Substitutions in a nanobody designed against a Micromonosporaceae ATP-binding protein

The target is an ATP-binding protein from Micromonosporaceae.

Target sequence: MGEDRQPQRDRASPPSAGPEAADLLDEPFTAATVTELRHLLAAHVASSGLTGDPADDFVLAVHELVTNAVRHGGGIGRLHLSRCDGVLRCTVTDYGAGQDDVPVDLPDADVPGGRGLWLAHHLTGTLALRRRPDGLAATVSAHLPAAPPDAGTGVGATRRG

Starting nanobody, numbered sequentially rather than by an antibody scheme: QVQLQESGGGLVQPGGSLRLSCAASGSYSIALLMGWYRQTPGNQRELVATINYNGSTVYADSLKGRFTISRENAENTVYLQMNSLKPEDTAIYYCKYRLLLPKTDVGSYWGQGTQVTVSS

Folding the sequences together gives this model.
């Protein structure tokens, strides 16, 4: 949206009472820190109310984006997880060789890094790529359930073949 | 048709070790995510560890250092090495695979579970 939207200084403290945009995680990362980042991501996704296969798919998709940033995007990146209007959104930005600021197509799966990007899109149906002057931004999203049951029987109580 | 075969559970004394294995058979392209979960009566199934197809792992915080997940790609098998076992590790252990199937469908498959009992 608009370029100069001021940060809300008087936002209600977490947890918020209503469905507002919220930054859940905003972390730089390197190859040395990705293991902790992956655990932190999984914890925040679980706290958001996303569970089961959709949560596994979302976390796996983000892991693919983080792996691409480390292996193919210069080794350093930033992860931003947010929630807005019932949508969980994660953007992974790398700081490799930037070029244009235009959307890019999904690369073939056999191009280095392309298989992970293909999987991120296939698992979520939501992958969006933008080439930036300072790198690549990759975003995946998931719809949150309307009211998570905090009395929490986990998915482990059901058996499925 | 995909089938999972778990093995390696049983009775062990405290401080002992067990190695669980779970082999996947049937038609699939890639095992995207493989993992182990455990469950005690009256409780929900909890994560023990996962490993994805790139080799990245996630562990439950309380189990890291005692348990190690690994995989053997040539045999489509995931392992859980369990060391320094304690009575509170007694549970049914389930493997789970998240698979990419031949026509690009994605599915989840669970093993039948294998009992681990640590007697004290």
């Amino acid at each position: 949206m608009g370029e100069d939207r001021q940060p809300q200084r008087d936002r209600a403290s977490p947890p918020s009472a209503g469905p507002e945009a919220a930054d859940l995680l905003d972390e730089p990362f390197t190859a040395a820190t990705v293991t902790e980042l992956r655990h932190l991501l999984a914890a925040h996704v679980a706290s958001s109310g996303l569970t089961g296969d959709p949560a596994d798919d979302f976390v796996l998709a983000v892991h693919e984006l983080v792996t691409n940033a480390v292996r193919h995007g210069g080794g350093i990146g930033r992860l931003h997880l947010s929630r807005c209007d019932g949508v969980l959104r994660c953007t992974v930005t790398d700081y490799g060789a930037g070029q244009d600021d235009v959307p890019v197509d999904l690369p073939d799966a056999d191009v280095p890094g392309g298989r992970g990007l293909w999987l991120a899109h296939h698992l979520t149906g939501t992958l969006a790529l933008r080439r930036r002057p300072d790198g690549l931004a990759a975003t995946v999203s998931a719809h949150l359930p309307a009211a998570p049951p905090d009395a929490g029987t986990g998915v482990g109580a059901t058996r499925r073949g | 048709q995909v089938q999972l075969q778990e093995s390696g559970g049983g009775l062990v004394q405290p401080g002992g070790s067990l190695r669980l294995s779970c082999a996947a058979s049937g038609s699939y392209s890639i095992a995207l995510l493989m993992g182990w979960y455990r469950q005690t009566p009256g409780n929900q199934r909890e994560l023990v560890a996962t490993i994805n197809y790139n080799g990245s792992t996630v562990y439950a915080d309380s189990l890291k250092g005692r348990f190690t997940i690994s995989r053997e790609n040539a045999e489509n098998t995931v392992y859980l090495q369990m060391n320094s076992l304690k009575p509170e590790d007694t549970a049914i252990y389930y493997c789970k695979y998240r698979l990419l199937l031949p026509k690009t469908d994605v599915g989840s498959y669970w093993g039948q579970g294998t009992q681990v009992t640590v007697s004290s």

Nothing here is measured in a laboratory: the structures are predicted, and each effect is judged from the model's score for the interface.

The first design changes three CDR2 residues of the nanobody, asparagine 52 to arginine, tyrosine 53 to glutamine and valine 58 to histidine, and predicted affinity falls sharply. In the starting binder, Asn52 lies against target Leu60 and Val58 against target His39, while Tyr53 hydrogen bonds to target Glu64 and rests on target Arg115 and Leu119. The model cannot place the variant reliably, so the loss cannot be traced to any one substitution. The starting sequence remains the parent.

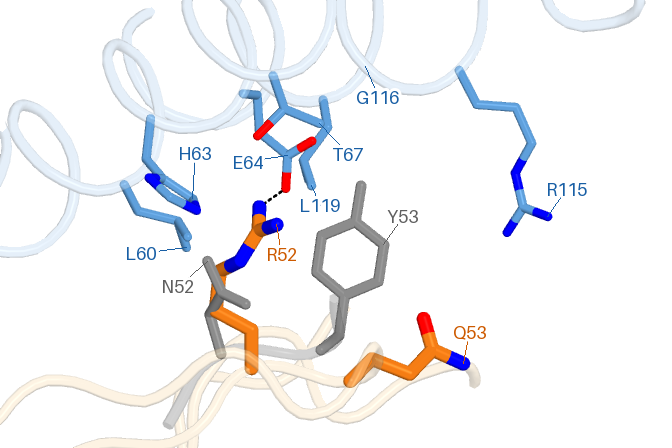
Asparagine 52 to arginine and tyrosine 53 to glutamine near target Leu60, His63, Glu64, Arg115 and Leu119, with old side chains in gray, new ones in orange and target residues in blue. Each close-up shows one of several predicted models, with close polar atoms joined by dashes; the text goes by what most predictions agree on, which may be fewer bonds.

Changing serine 108 to asparagine in CDR3 makes the nanobody much less likely to bind, by the model. The serine hydrogen bonds to target Asp53, whereas the variant has no dependable docked position. Asparagine can also donate hydrogen bonds, so its greater size or different geometry may be the difficulty. Ser108 is kept.

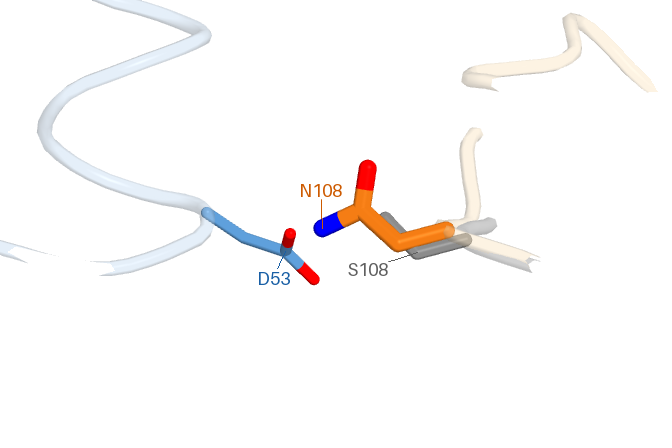
Serine 108 to asparagine beside target Asp53, with the variant overlaid on the parent's pose.

Substituting threonine 57 to tyrosine in CDR2 is expected to enhance affinity. The threonine only grazes target His39, but the tyrosine lies against both His39 and Thr35 of the target. The larger aromatic side chain probably covers surface that threonine cannot reach. This design becomes the parent sequence.

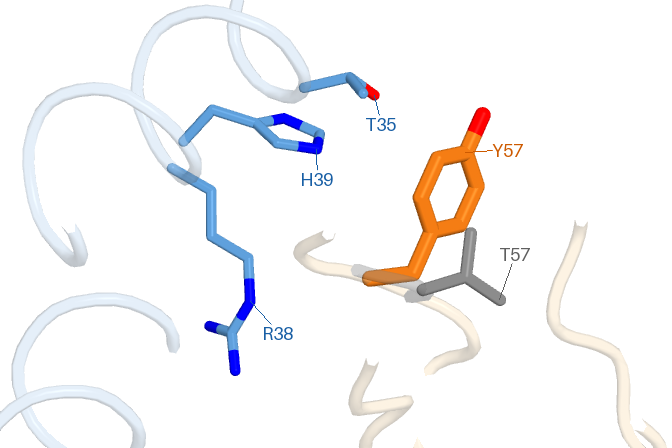
Threonine 57 to tyrosine with target Thr35, Arg38 and His39.

At the neighboring position, valine 58 to threonine is inferior to the parent by the score. Valine sits against target His39, while threonine makes only a glancing contact with target Ala42. The two side chains are similar in shape, but threonine has a hydroxyl in place of a methyl group, which suggests that this site prefers nonpolar packing. The substitution is dropped.

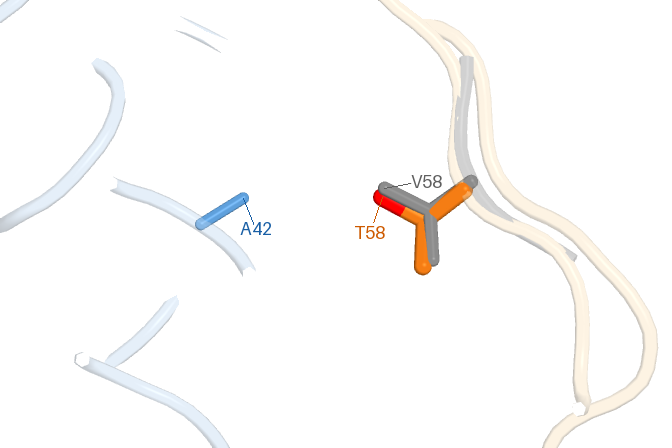
Valine 58 to threonine near target Ala42, with the parent binder overlaid on the new pose.

The next design combines valine 58 to isoleucine, tyrosine 59 to aspartate and, in CDR3, valine 106 to methionine, and predicted affinity rises. Ile58 rests on target Arg38 and Ala42 in place of the valine's contact with His39. Asp59 keeps the backbone hydrogen bond to target His39 and adds another through its side chain. Met106 reaches target His122 as well as Leu123, which the valine already touches. The binder's Tyr57 also gains a backbone hydrogen bond to target Arg38. Longer nonpolar side chains and added hydrogen bonds could both contribute, and this design does not separate them. All three substitutions enter the parent sequence.

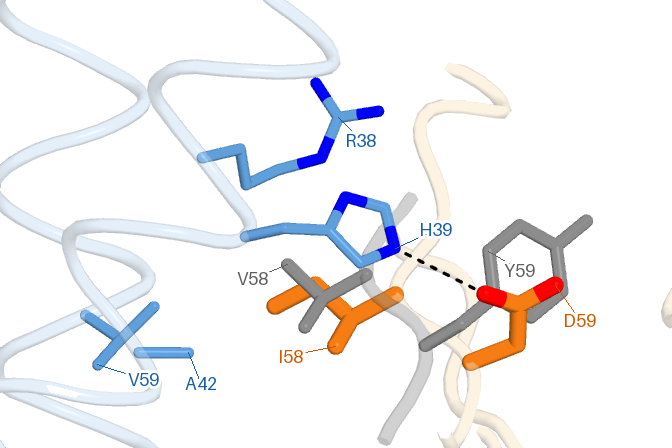
Valine 58 to isoleucine and tyrosine 59 to aspartate with target Arg38, His39, Ala42 and Val59.

Serine 108 to tyrosine is expected to reduce affinity greatly. The serine's hydrogen bond to target Asp53 gives way to a ring that lies on target Asp53 and Asp57 and hydrogen bonds to the latter. Elsewhere, the binder's Leu33, Tyr57 and Arg98 lose their packing on target Asp56, His39 and Asp53, respectively. New contacts from binder Tyr37 to target Asp56 and from binder Ile58 to target His39 apparently do not compensate. As with asparagine, a larger residue seems to fit poorly here, and the parent is unchanged.

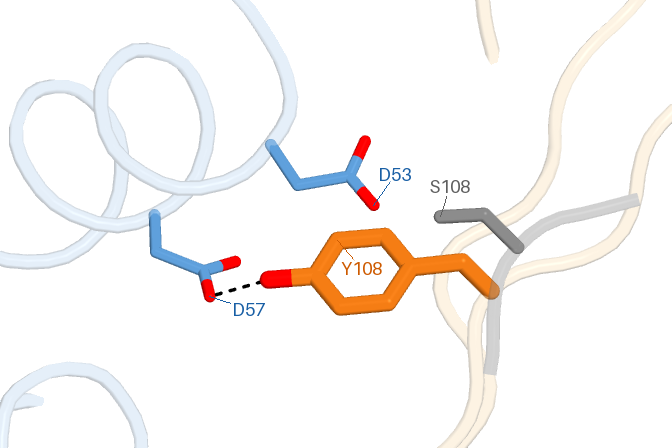
Serine 108 to tyrosine with target Asp53 and Asp57.

With serine 56 to threonine in CDR2, the nanobody is less likely to bind, by the model. In this parent, Ser56 touches target Arg38 and His63 and hydrogen bonds to the histidine; threonine retains only the Arg38 contact. The binder's Tyr57 loses its backbone hydrogen bond to that arginine, and its Ile58 trades contact with the arginine for target His63. The extra methyl group may disturb how this stretch of the binder sits on the target helix. The serine stays.

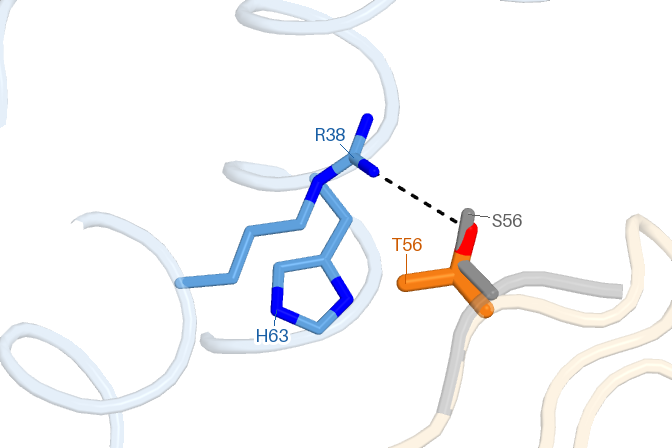
Serine 56 to threonine with target Arg38 and His63.

In CDR1, leucine 32 to asparagine produces a large fall in predicted affinity. Leucine rests on target Leu119, whereas asparagine holds no consistent contact, and the nanobody docks differently. A polar amide is a poor partner for a leucine side chain, so the loss of a hydrophobic anchor is a likely cause. The design is set aside.

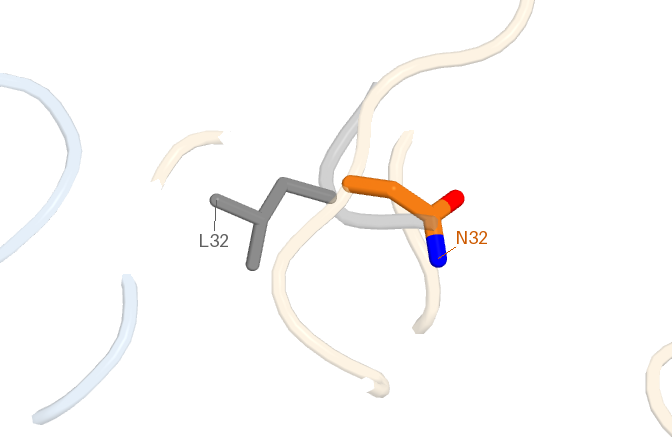
Leucine 32 to asparagine, with the parent binder overlaid on the new pose and no target residue near enough to draw.

Asparagine 54 to aspartate in CDR2 is superior by the score. In the parent, Asn54 only brushes target Glu64, while the aspartate hydrogen bonds to target His63. The binder's Ser56 gives up its contacts with that histidine, and its Leu32 gains contact with target Leu60. A carboxylate is a good acceptor for a histidine side chain, and this pairing, together with the added nonpolar contact, may account for the gain. Asp54 is carried into the parent sequence.

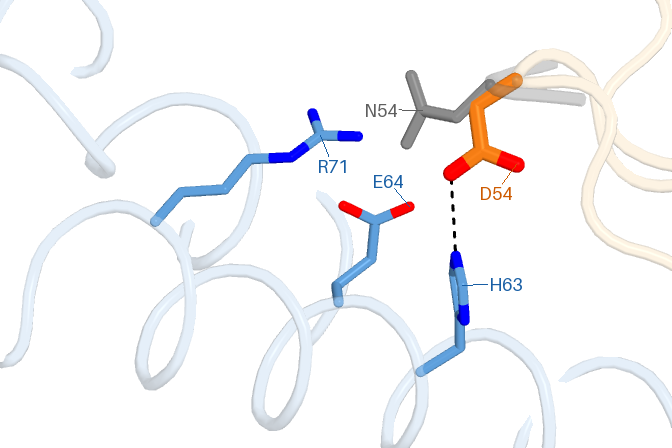
Asparagine 54 to aspartate with target His63, Glu64 and Arg71.

Serine 108 to tyrosine, repeated on this new parent, is again far inferior by the score. In place of the serine's bond to target Asp53, the tyrosine lies on target Asp53 and Asp57, hydrogen bonding to the backbone of the first and to the second. However, the nanobody shifts, its Leu32 leaves target Leu60, and its Arg98 loses both packing and a salt bridge with target Asp53. The ring's own contacts appear to come at the expense of more valuable ones, and Ser108 is retained.

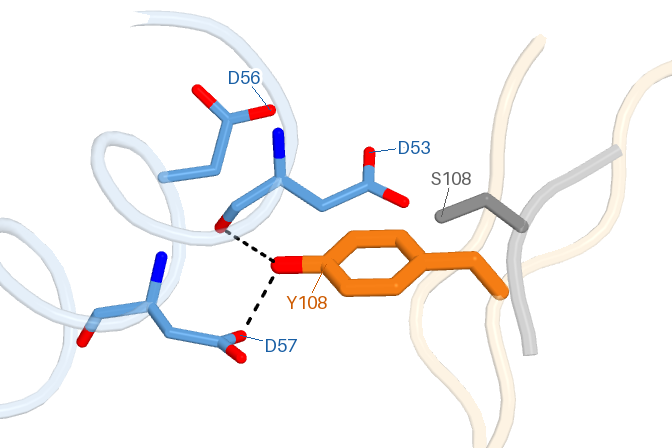
Serine 108 to tyrosine with target Asp53, Asp56 and Asp57.

A design with aspartate 54 to tyrosine, serine 56 to glutamate and methionine 106 to lysine is expected to reduce affinity substantially. Tyr54 hydrogen bonds to target Glu64 instead of His63, and Glu56 moves from target Arg38 to bond with that histidine. Lys106 forms a salt bridge with target Asp57 and contacts target Leu123, including its backbone, but lacks the methionine's contact with target His122. The binder shifts, and its Asp59 loses both hydrogen bonds to target His39. The displacement may outweigh the new polar pairs, although no single substitution can be blamed. None is kept.

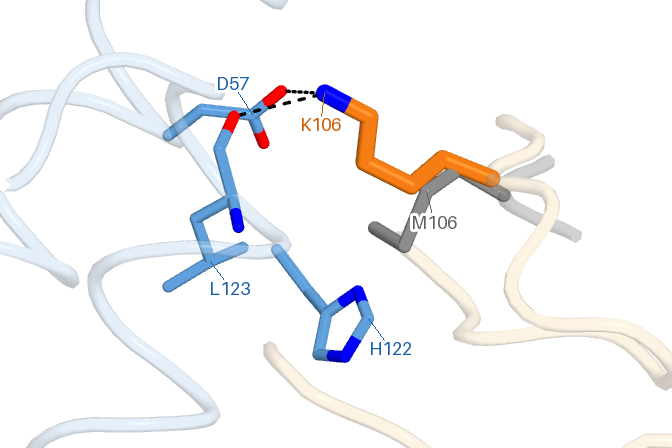
Methionine 106 to lysine with target Asp57, His122 and Leu123.

Leucine 33 to glycine, asparagine 52 to serine and arginine 98 to asparagine together leave the nanobody far less likely to bind, by the model. In the parent, Leu33 lies against target Asp56, Asn52 against target Leu60, and Arg98 forms salt bridges with target Asp53 and Asp57. The variant has no reliable predicted arrangement. Shortening all three side chains removes bulk and a positive charge facing an acidic patch, either of which could matter. The parent stands.

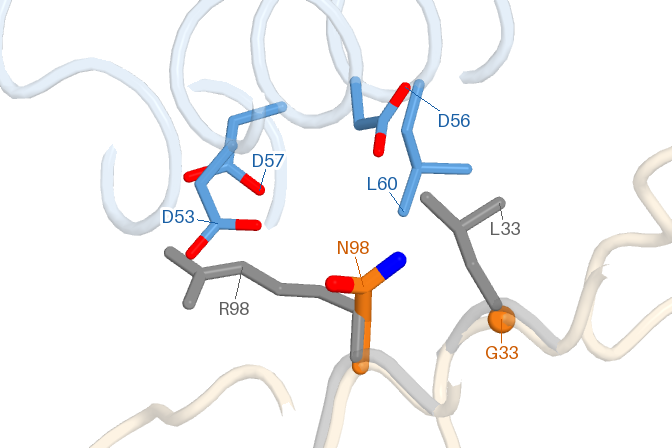
Arginine 98 to asparagine and leucine 33 to glycine near target Asp53, Asp56, Asp57 and Leu60, with the variant overlaid on the parent's pose.

For leucine 32 to alanine, predicted affinity falls steeply. Leucine spans target Leu60 and Leu119, while alanine scarcely reaches the first. The nanobody shifts, and despite new contacts from its Tyr37 to target Asp56 and its Leu100 to target His122, the design is not retained. Taken with the asparagine variant, this suggests that position 32 needs both nonpolar character and enough length.

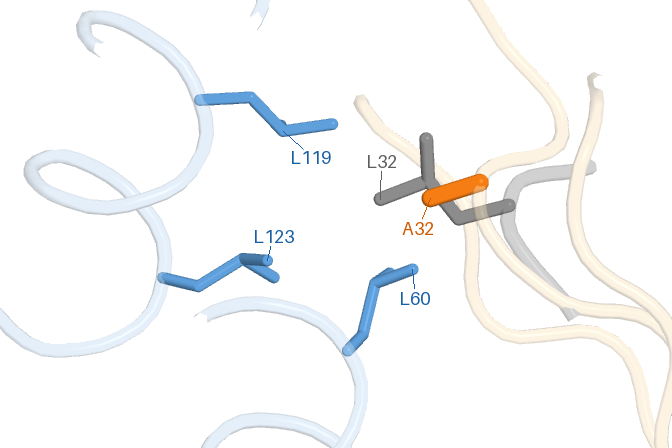
Leucine 32 to alanine with target Leu60, Leu119 and Leu123.

Aspartate 59 to tyrosine, which restores the starting residue, leaves predicted affinity about the same. The side-chain hydrogen bond to target His39 disappears, but the backbone bond persists, and binder Tyr57 regains contact with target Thr35. The backbone therefore seems to matter more than the side chain here, hinting that the earlier three-substitution gain owes more to Ile58, Met106 or both. The parent keeps Asp59.

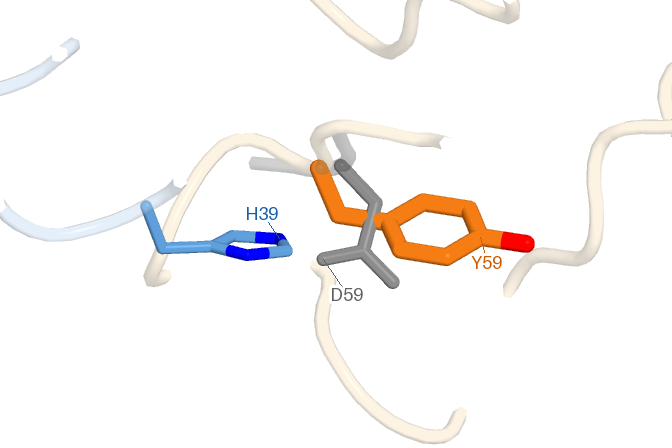
Aspartate 59 to tyrosine with target His39.

Serine 56 to asparagine is much inferior by the score. Serine rests on target Arg38, whereas asparagine hydrogen bonds to target Thr35 and lies against target His63. The binder's Ile58 picks up target His39, but its Tyr57 loses the backbone hydrogen bond to target Arg38. Threonine at position 56 costs the same bond, which suggests that a small residue lets the adjacent backbone approach the arginine. Ser56 remains.

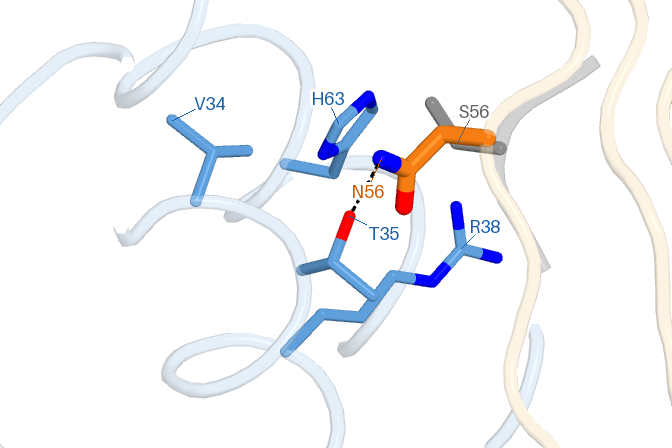
Serine 56 to asparagine with target Val34, Thr35, Arg38 and His63.

Aspartate 54 to valine is expected to reduce affinity markedly. Valine cannot make the aspartate's side-chain hydrogen bond to target His63 and hardly contacts that residue. The nanobody shifts, and both its Tyr57 backbone bond and its Ile58 contact with target Arg38 are lost. The aspartate's bond probably helps to position the rest of CDR2, and the parent is retained.

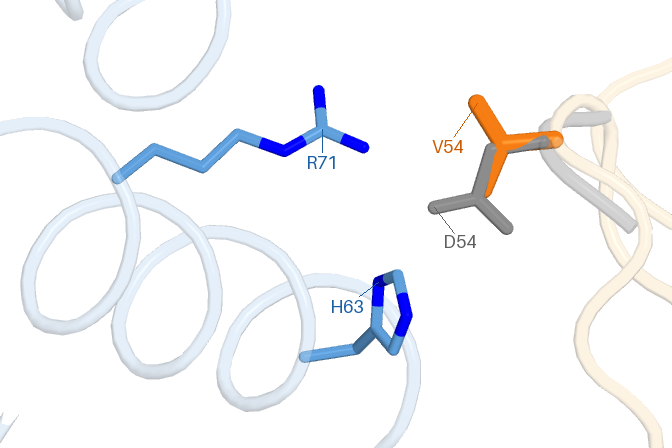
Aspartate 54 to valine with target His63 and Arg71.

The best design carries asparagine 54 to aspartate, threonine 57 to tyrosine, valine 58 to isoleucine, tyrosine 59 to aspartate and valine 106 to methionine. It is far superior to the starting nanobody by the score, and its interface is predicted with confidence.

Best sequence: QVQLQESGGGLVQPGGSLRLSCAASGSYSIALLMGWYRQTPGNQRELVATINYDGSYIDADSLKGRFTISRENAENTVYLQMNSLKPEDTAIYYCKYRLLLPKTDMGSYWGQGTQVTVSS

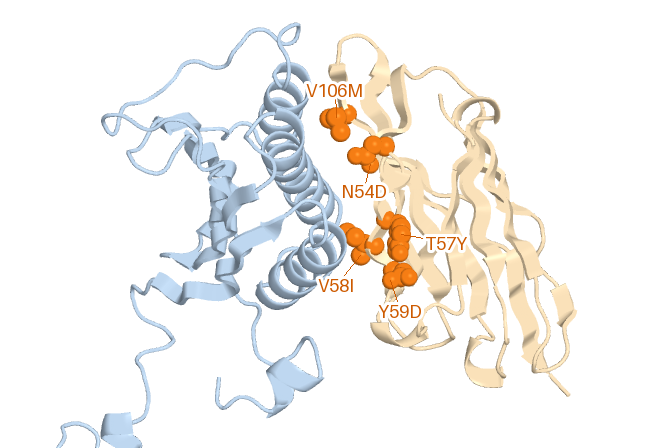
The whole complex of the best design, with the target in pale blue, the binder in pale orange and side chains that differ from the start as orange spheres.

On this largely helical site, the predictions favor a sizable nonpolar residue, leucine, at binder position 32 to span target Leu60 and Leu119. In CDR2 they favor aspartate at 54 to pair with target His63, a small serine at 56, and tyrosine at 57 and a nonpolar residue at 58 along target Arg38, His39 and Ala42. Position 59 bonds to target His39 through its backbone and accepts aspartate or tyrosine. The binder's Asn52 covers target Leu60, and its Tyr53 meets target Glu64 and Leu119, though neither is tested alone.

At the acidic patch of target Asp53, Asp56 and Asp57, the best model has salt bridges from binder Lys96 and Arg98, packing from binder Leu33 and a hydrogen bond from binder Ser108. The binder's Thr104 and Met106 cover target Trp118, His122 and Leu123. Of these binder residues, only Ser108 is varied alone. The predictions disfavor enlarging binder positions 56 or 108, shortening position 32 or making it polar, and placing threonine at 58 or valine at 54. They also argue against new contacts that come at the cost of the binder's existing hold on target Arg38, His39 and Asp53.